# A helical minibinder against a DsrE/DsrF sulfur oxidation protein

A histidine stands out at this binding site, offering its ring both as a packing surface and as a hydrogen-bond partner. It belongs to the target, an intracellular sulfur oxidation protein of the DsrE/DsrF family from Rhodobacterales. All structures and binding outcomes described here are computed, not measured.

Target sequence, possibly a single domain: MLRIFLLVTTLFSFSATAWASSGVDKLLNAEKAPVGVVFEVVEGDQFALDWALPHIQAQSERLKARFPAIKIAVVTHGNEQFGLAKSLESPKAERIKTLAASLSRSGTPVHVCGGHADARGIPHDIFPEYIEVAPSGPAQITAYRNEGYALVILQKP

Starting binder, 63 residues: SEEKRRKREDHIRFLMKQAEEYKKILREARESGEITEEEEEEQLRRYLEFLAPEIEYIYRVYA

The histidine, target His116, meets Phe50 and Glu54 on the binder's second helix. The binder's first helix runs past target Pro138, and the connecting loop reaches target Arg145. Every swap is made in the binder and judged against the current lead, initially the starting design.

## 1. Phe14Asn

With Phe14Asn in place, binding holds steady in the model. The phenyl ring rests against target Gly115, whereas the smaller, polar asparagine finds no lasting partner. Binder Gln18 and Gln43 also lose contacts, while binder Leu15 gains one with target Ala119. The ring appears dispensable here, but the swap is not kept.

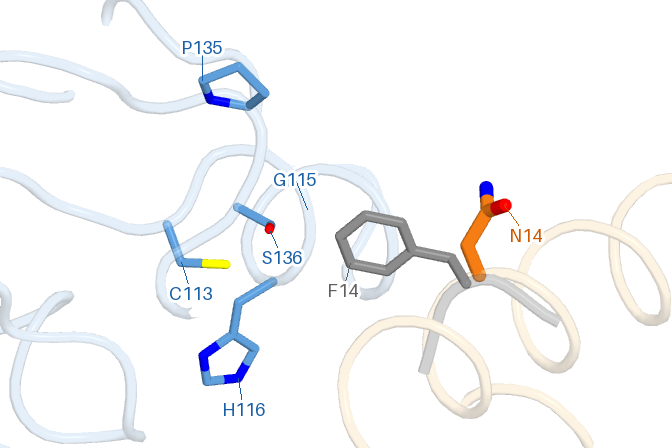
Phe14Asn near target Gly115, His116 and Ser136, with the old side chain in gray, the new one in orange and target residues in blue. These views use one predicted model apiece and draw its polar contacts as dashes; a bond that most other predictions lack is treated as absent in the text.

## 2. His11Tyr, Glu34Tyr and Tyr47Trp

Together, His11Tyr, Glu34Tyr and Tyr47Trp severely hurt predicted binding. In the current lead, His11 lies against target Asp118 and Ala119, and Tyr47 against target Val42 and His77. Glu34 forms a salt bridge with target Arg145 and a hydrogen bond to the backbone of target Leu151.

The discarded mutant has no reliable bound model. Lost charge pairing or added bulk could be responsible, and no single swap can be blamed.

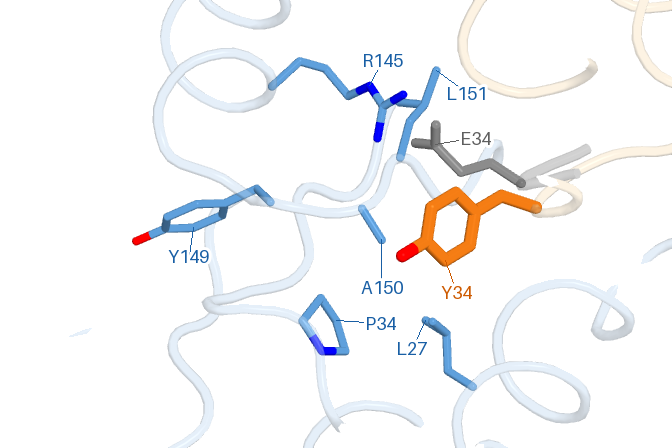
Glu34Tyr beside target Arg145, Ala150 and Leu151.

## 3. Glu39Gln

With Glu39Gln, predicted binding comes out about equal to that of the current lead. The glutamate only grazes target Gln155, and its neutral counterpart makes no persistent contact. Charge seems to matter little at this peripheral position, and Glu39 stays.

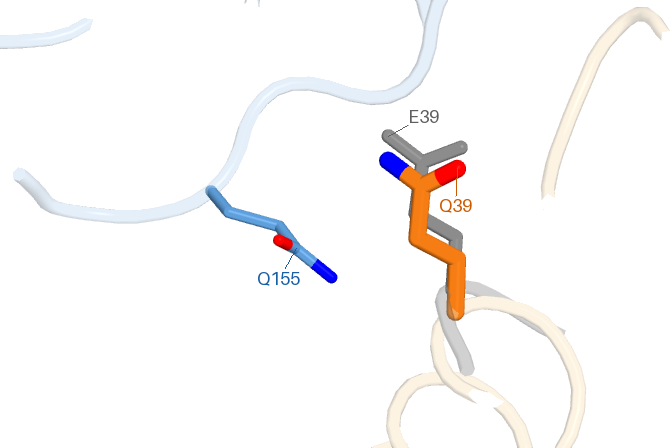
Glu39Gln near target Gln155.

## 4. Glu34Ala and Tyr47Gln

Setting Glu34Ala and Tyr47Gln against the current lead gives the lead a large predicted advantage. Alanine cannot pair with target Arg145, and glutamine lacks the flat ring that covers target Val42 and His77. Again no trustworthy complex emerges, and the mutant is dropped. Both larger and smaller replacements have now fared badly at these positions, though their separate effects remain unknown.

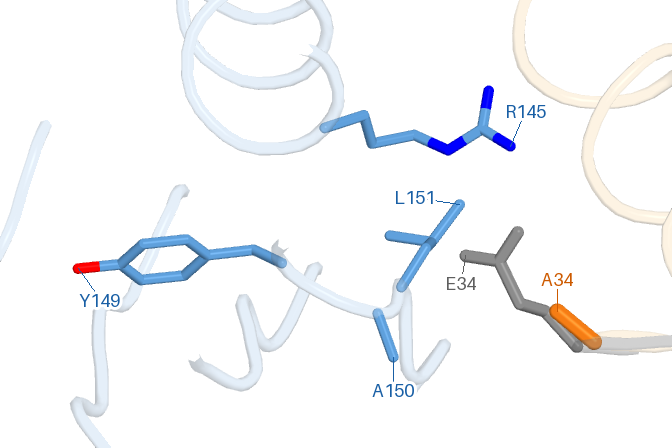
Glu34Ala beside target Arg145, Ala150 and Leu151.

## 5. Glu42Arg and Tyr57Phe

On introducing Glu42Arg and Tyr57Phe, modelled binding rises. Binder Glu42 scarcely reaches target Gln155, but arginine lies against it and forms a salt bridge with target Glu43. Phe57 gives up the tyrosine's hydrogen bond to the backbone of target Arg120, while leaning on that residue and target Ala119. Binder Tyr47 also engages target His116, and binder Leu15 meets target Ala119.

Placing a positive charge near a target acid is a plausible benefit, although the swaps are not separated. Both enter the new lead.

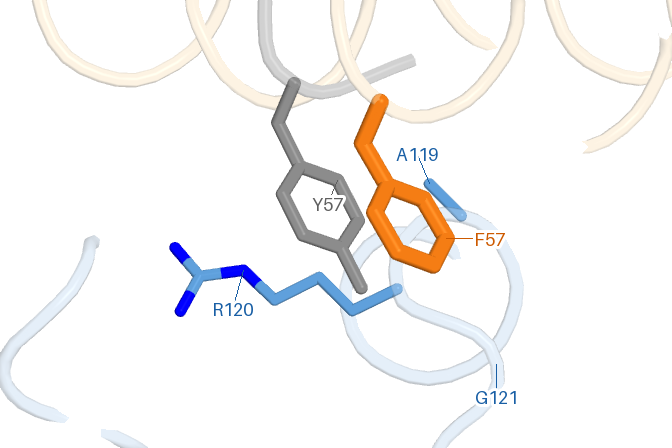
Tyr57Phe beside target Ala119, Arg120 and Gly121.

## 6. Ile35His

Evaluated alone, Ile35His hurts predicted binding. The loop isoleucine nestles against target Leu151 and Ile153. Histidine keeps those neighbours and adds a hydrogen bond to the Leu151 backbone. Despite some new contacts elsewhere, binder Arg42 loses its salt bridge and binder Glu34 leaves target Ala150. A polar ring probably suits this greasy patch less well than a branched hydrocarbon, so Ile35 stays.

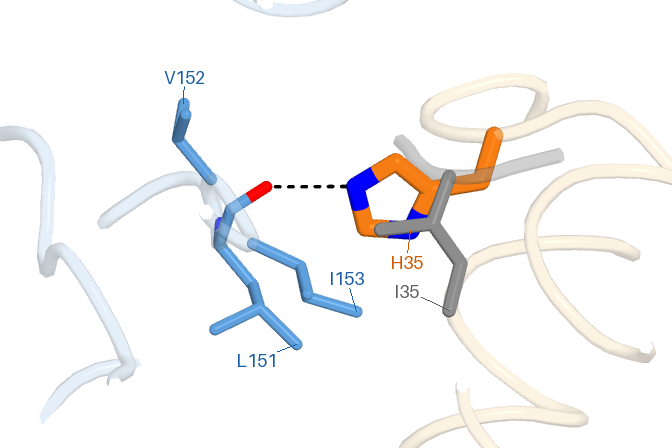
Ile35His against target Leu151 and Ile153.

## 7. Gln18Arg, Leu26Phe and Leu51Arg

With Gln18Arg, Leu26Phe and Leu51Arg, predicted binding comes out weaker than for the current lead. The binder adopts a different pose. Gln18 hydrogen-bonds to target His116 and Ser136, whereas Arg18 pairs with target Glu40 and approaches the like charge of target Arg145. Replacing leucines that hardly meet the target, Phe26 contacts target Ile153 and Arg51 hydrogen-bonds to target His77.

These additions may not repay the repulsion and the loss of the original fit. None of the swaps is kept.

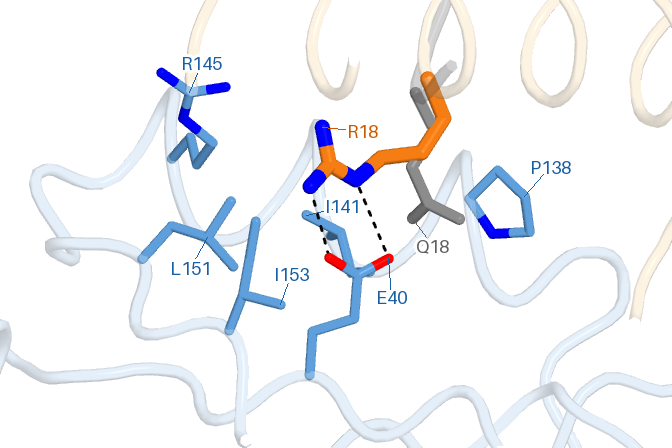
Gln18Arg near target Glu40, Pro138 and Arg145, with the old binder laid onto the new pose.

## 8. Lys24Arg, Gln43His and Tyr62Trp

Against the current lead, the mutant bearing Lys24Arg, Gln43His and Tyr62Trp has the predicted advantage. Binder position 24 stays out of steady contact. Binder His43 gives up the glutamine's hydrogen bond to target Glu40 and spans target Ile153 and Gln155. Where Tyr62 has no regular partner, Trp62 reaches target Gly121 and hydrogen-bonds to the backbone of target Ala119.

Smaller gains and losses occur elsewhere, including a new hydrogen bond from binder Arg42 to target Gln155. Extending the interface with tryptophan may help, but the credit belongs to the set, which is carried forward.

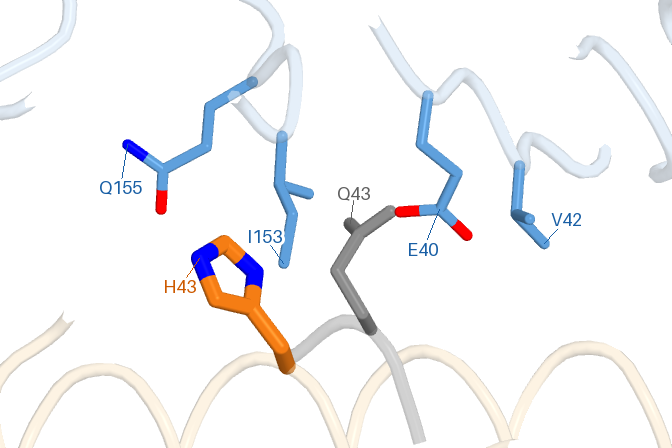
Gln43His among target Glu40, Val42, Ile153 and Gln155.

## 9. Glu28Asn

When Glu28Asn is tried, binding rises in the model. Although Glu28 forms a salt bridge with target Arg145 in the starting design, it only brushes that residue in the current lead. The shorter, neutral asparagine makes a hydrogen bond to it. With binder Glu34 already supplying a countercharge, a well-placed amide may be worth more than another acid. This mutant becomes the lead.

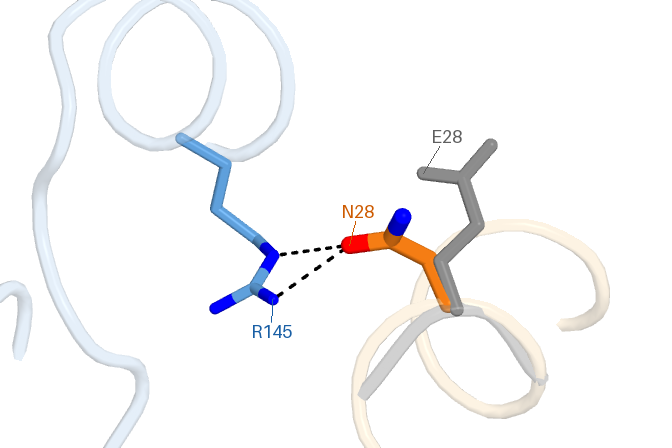
Glu28Asn beside target Arg145.

## 10. Ala29Met

Ala29Met neither helps nor hurts computed binding. Alanine sits just within reach of target Arg145 and Leu151, and methionine extends onto the leucine. Meanwhile, binder Glu34 loses its hydrogen bond to that leucine's backbone, and binder Tyr22 leaves target His77. Gains and losses may cancel, and Ala29 stays.

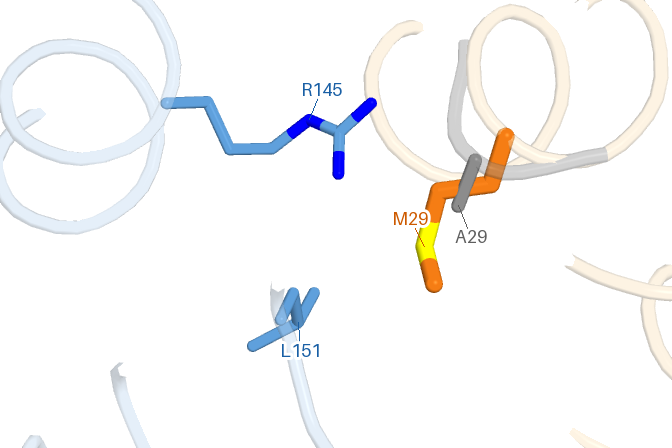
Ala29Met near target Arg145 and Leu151.

## 11. Leu26Trp, Glu34Tyr and Arg46Asn

With Leu26Trp, Glu34Tyr and Arg46Asn, predicted binding comes out far weaker than for the current lead. Tryptophan adds bulk where leucine skims target Ile153. The other swaps remove the charges that pair binder Glu34 with target Arg145 and binder Arg46 with target Glu43.

The mutant yields no dependable pose and is set aside. Glu34 is replaced in every such collapse, which suggests an anchoring role, but it never changes alone.

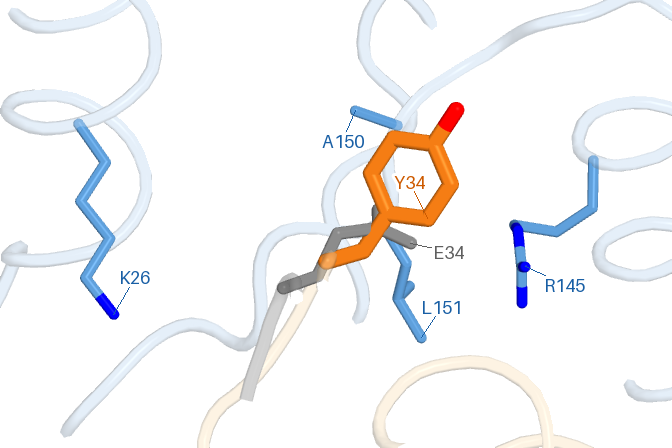
Glu34Tyr among target Lys26, Arg145 and Leu151.

## 12. Tyr47Phe

Tyr47Phe against the current lead is a predicted tie. Phenylalanine preserves the contact with target Val42 and adds target His77, which binder Tyr22 relinquishes. The hydroxyl thus seems unnecessary when the ring remains. The lead keeps Tyr47.

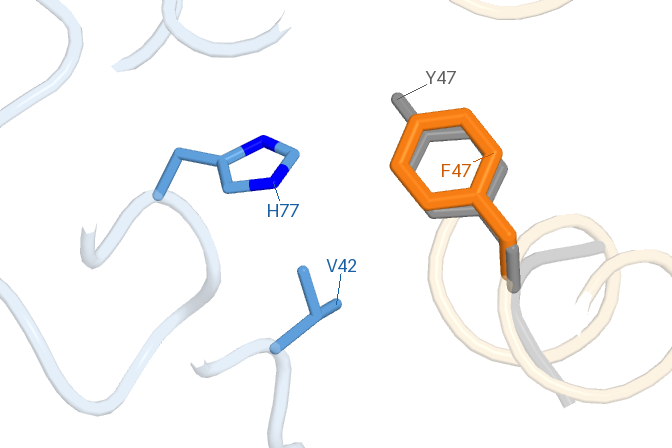
Tyr47Phe against target Val42 and His77.

## 13. Arg42Met

On trying Arg42Met, modelled binding holds steady. The arginine now hydrogen-bonds to target Gln155, with no salt bridge to target Glu43, and methionine simply lies along the glutamine. A long neutral chain apparently suffices, which cautions against crediting the earlier gain to positive charge alone. Arg42 is retained.

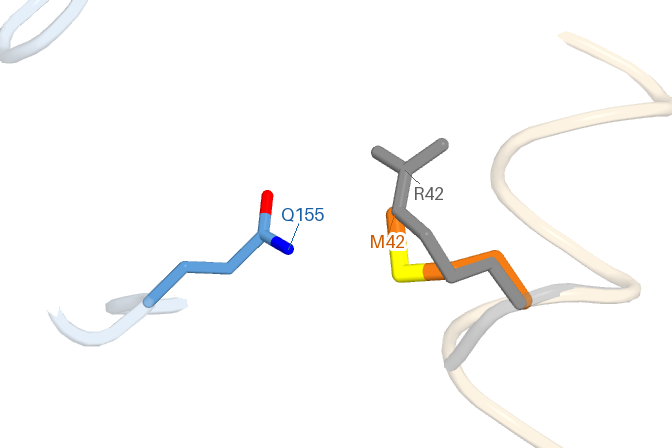
Arg42Met beside target Gln155.

## 14. Phe57Trp

Phe57Trp neither improves nor impairs predicted binding. Both rings rest against target Arg120, whose long, flat-ended side chain suits an aromatic neighbour. Binder Val61 joins that contact, while binder His43 loses target Gln155. The larger ring offers no evident net benefit and is not adopted.

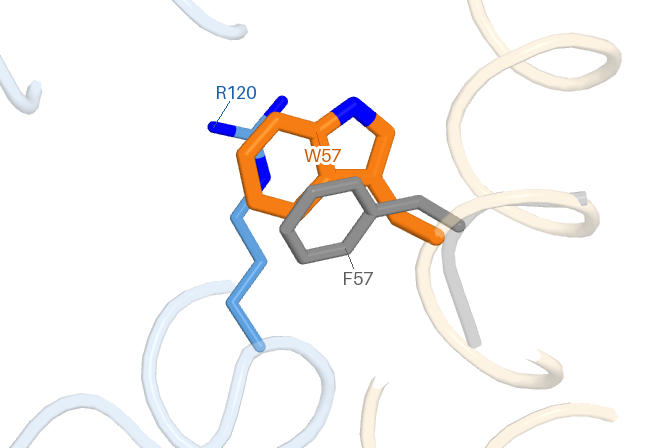
Phe57Trp against target Arg120.

## 15. His43Trp

With His43Trp, computed binding is about level with the current lead. Tryptophan covers target Ile153 and Gln155 just as histidine does. There seems to be room for a bigger ring but no further partner for it, so His43 stays.

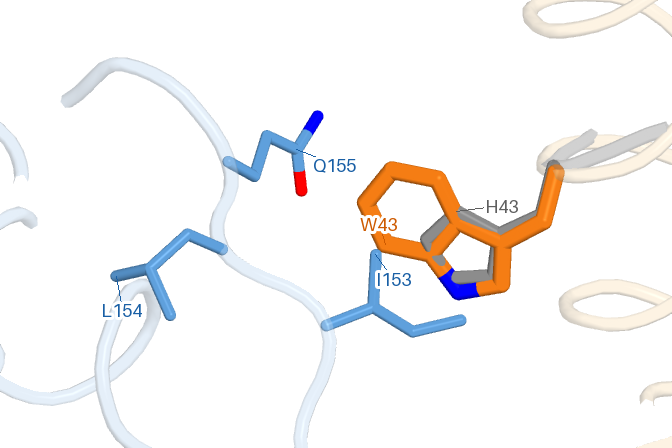
His43Trp beside target Ile153, Leu154 and Gln155.

## 16. Tyr22Lys, Tyr47Phe and Phe57Tyr

Comparing Tyr22Lys, Tyr47Phe and Phe57Tyr with the current lead gives a predicted tie. Tyr22 hydrogen-bonds to target Glu40 and touches target His77, whereas lysine forms a salt bridge with Glu40. Phe47 covers target Val42 and His77, and Tyr57 remains against target Arg120. The same target residues stay engaged, perhaps explaining the even result, and the lead is unchanged.

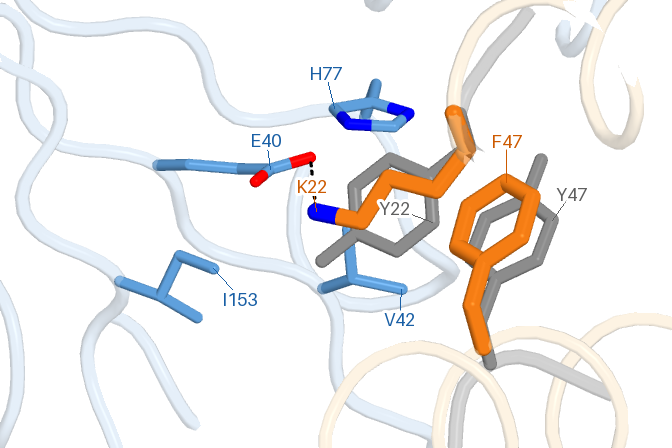
Tyr22Lys and Tyr47Phe among target Glu40, Val42 and His77.

## What the target asks of a binder

The best design is mutant 9, which carries Lys24Arg, Glu28Asn, Glu42Arg, Gln43His, Tyr57Phe and Tyr62Trp. Its interface is confidently modelled, and its predicted binding is far better than that of the starting design.

Final binder: SEEKRRKREDHIRFLMKQAEEYKRILRNARESGEITEEEEERHLRRYLEFLAPEIEFIYRVWA

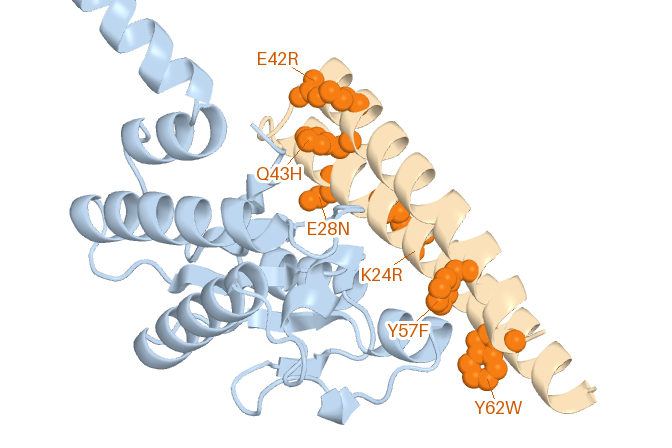
The final complex, with the target in pale blue, the binder in pale orange and side chains that differ from the start as orange spheres.

The predictions favor an acid at binder position 34 and a small amide at 28, both facing target Arg145, with hydrophobic Ile35 in the loop. On the first helix, the design keeps Gln18 bonded to target Ser136, Ile25 against target Pro138 and a hydrogen-bond donor at 22 for target Glu40. On the second, Arg46 and Glu54 pair with target Glu43 and Arg120, while Phe50 covers target Val42 and His116, though none of these is tested alone.

The models accept tyrosine or phenylalanine at binder position 47, several aromatics at 57, histidine or tryptophan at 43, and arginine or methionine at 42. Trp62 belongs to a favored combination and reaches the target backbone. The predictions argue against histidine at 35, against combinations that remove Glu34 and, more tentatively, against a positive charge near target Arg145. Added bulk or an extra hydrogen bond brings no assured gain, especially when existing contacts give way.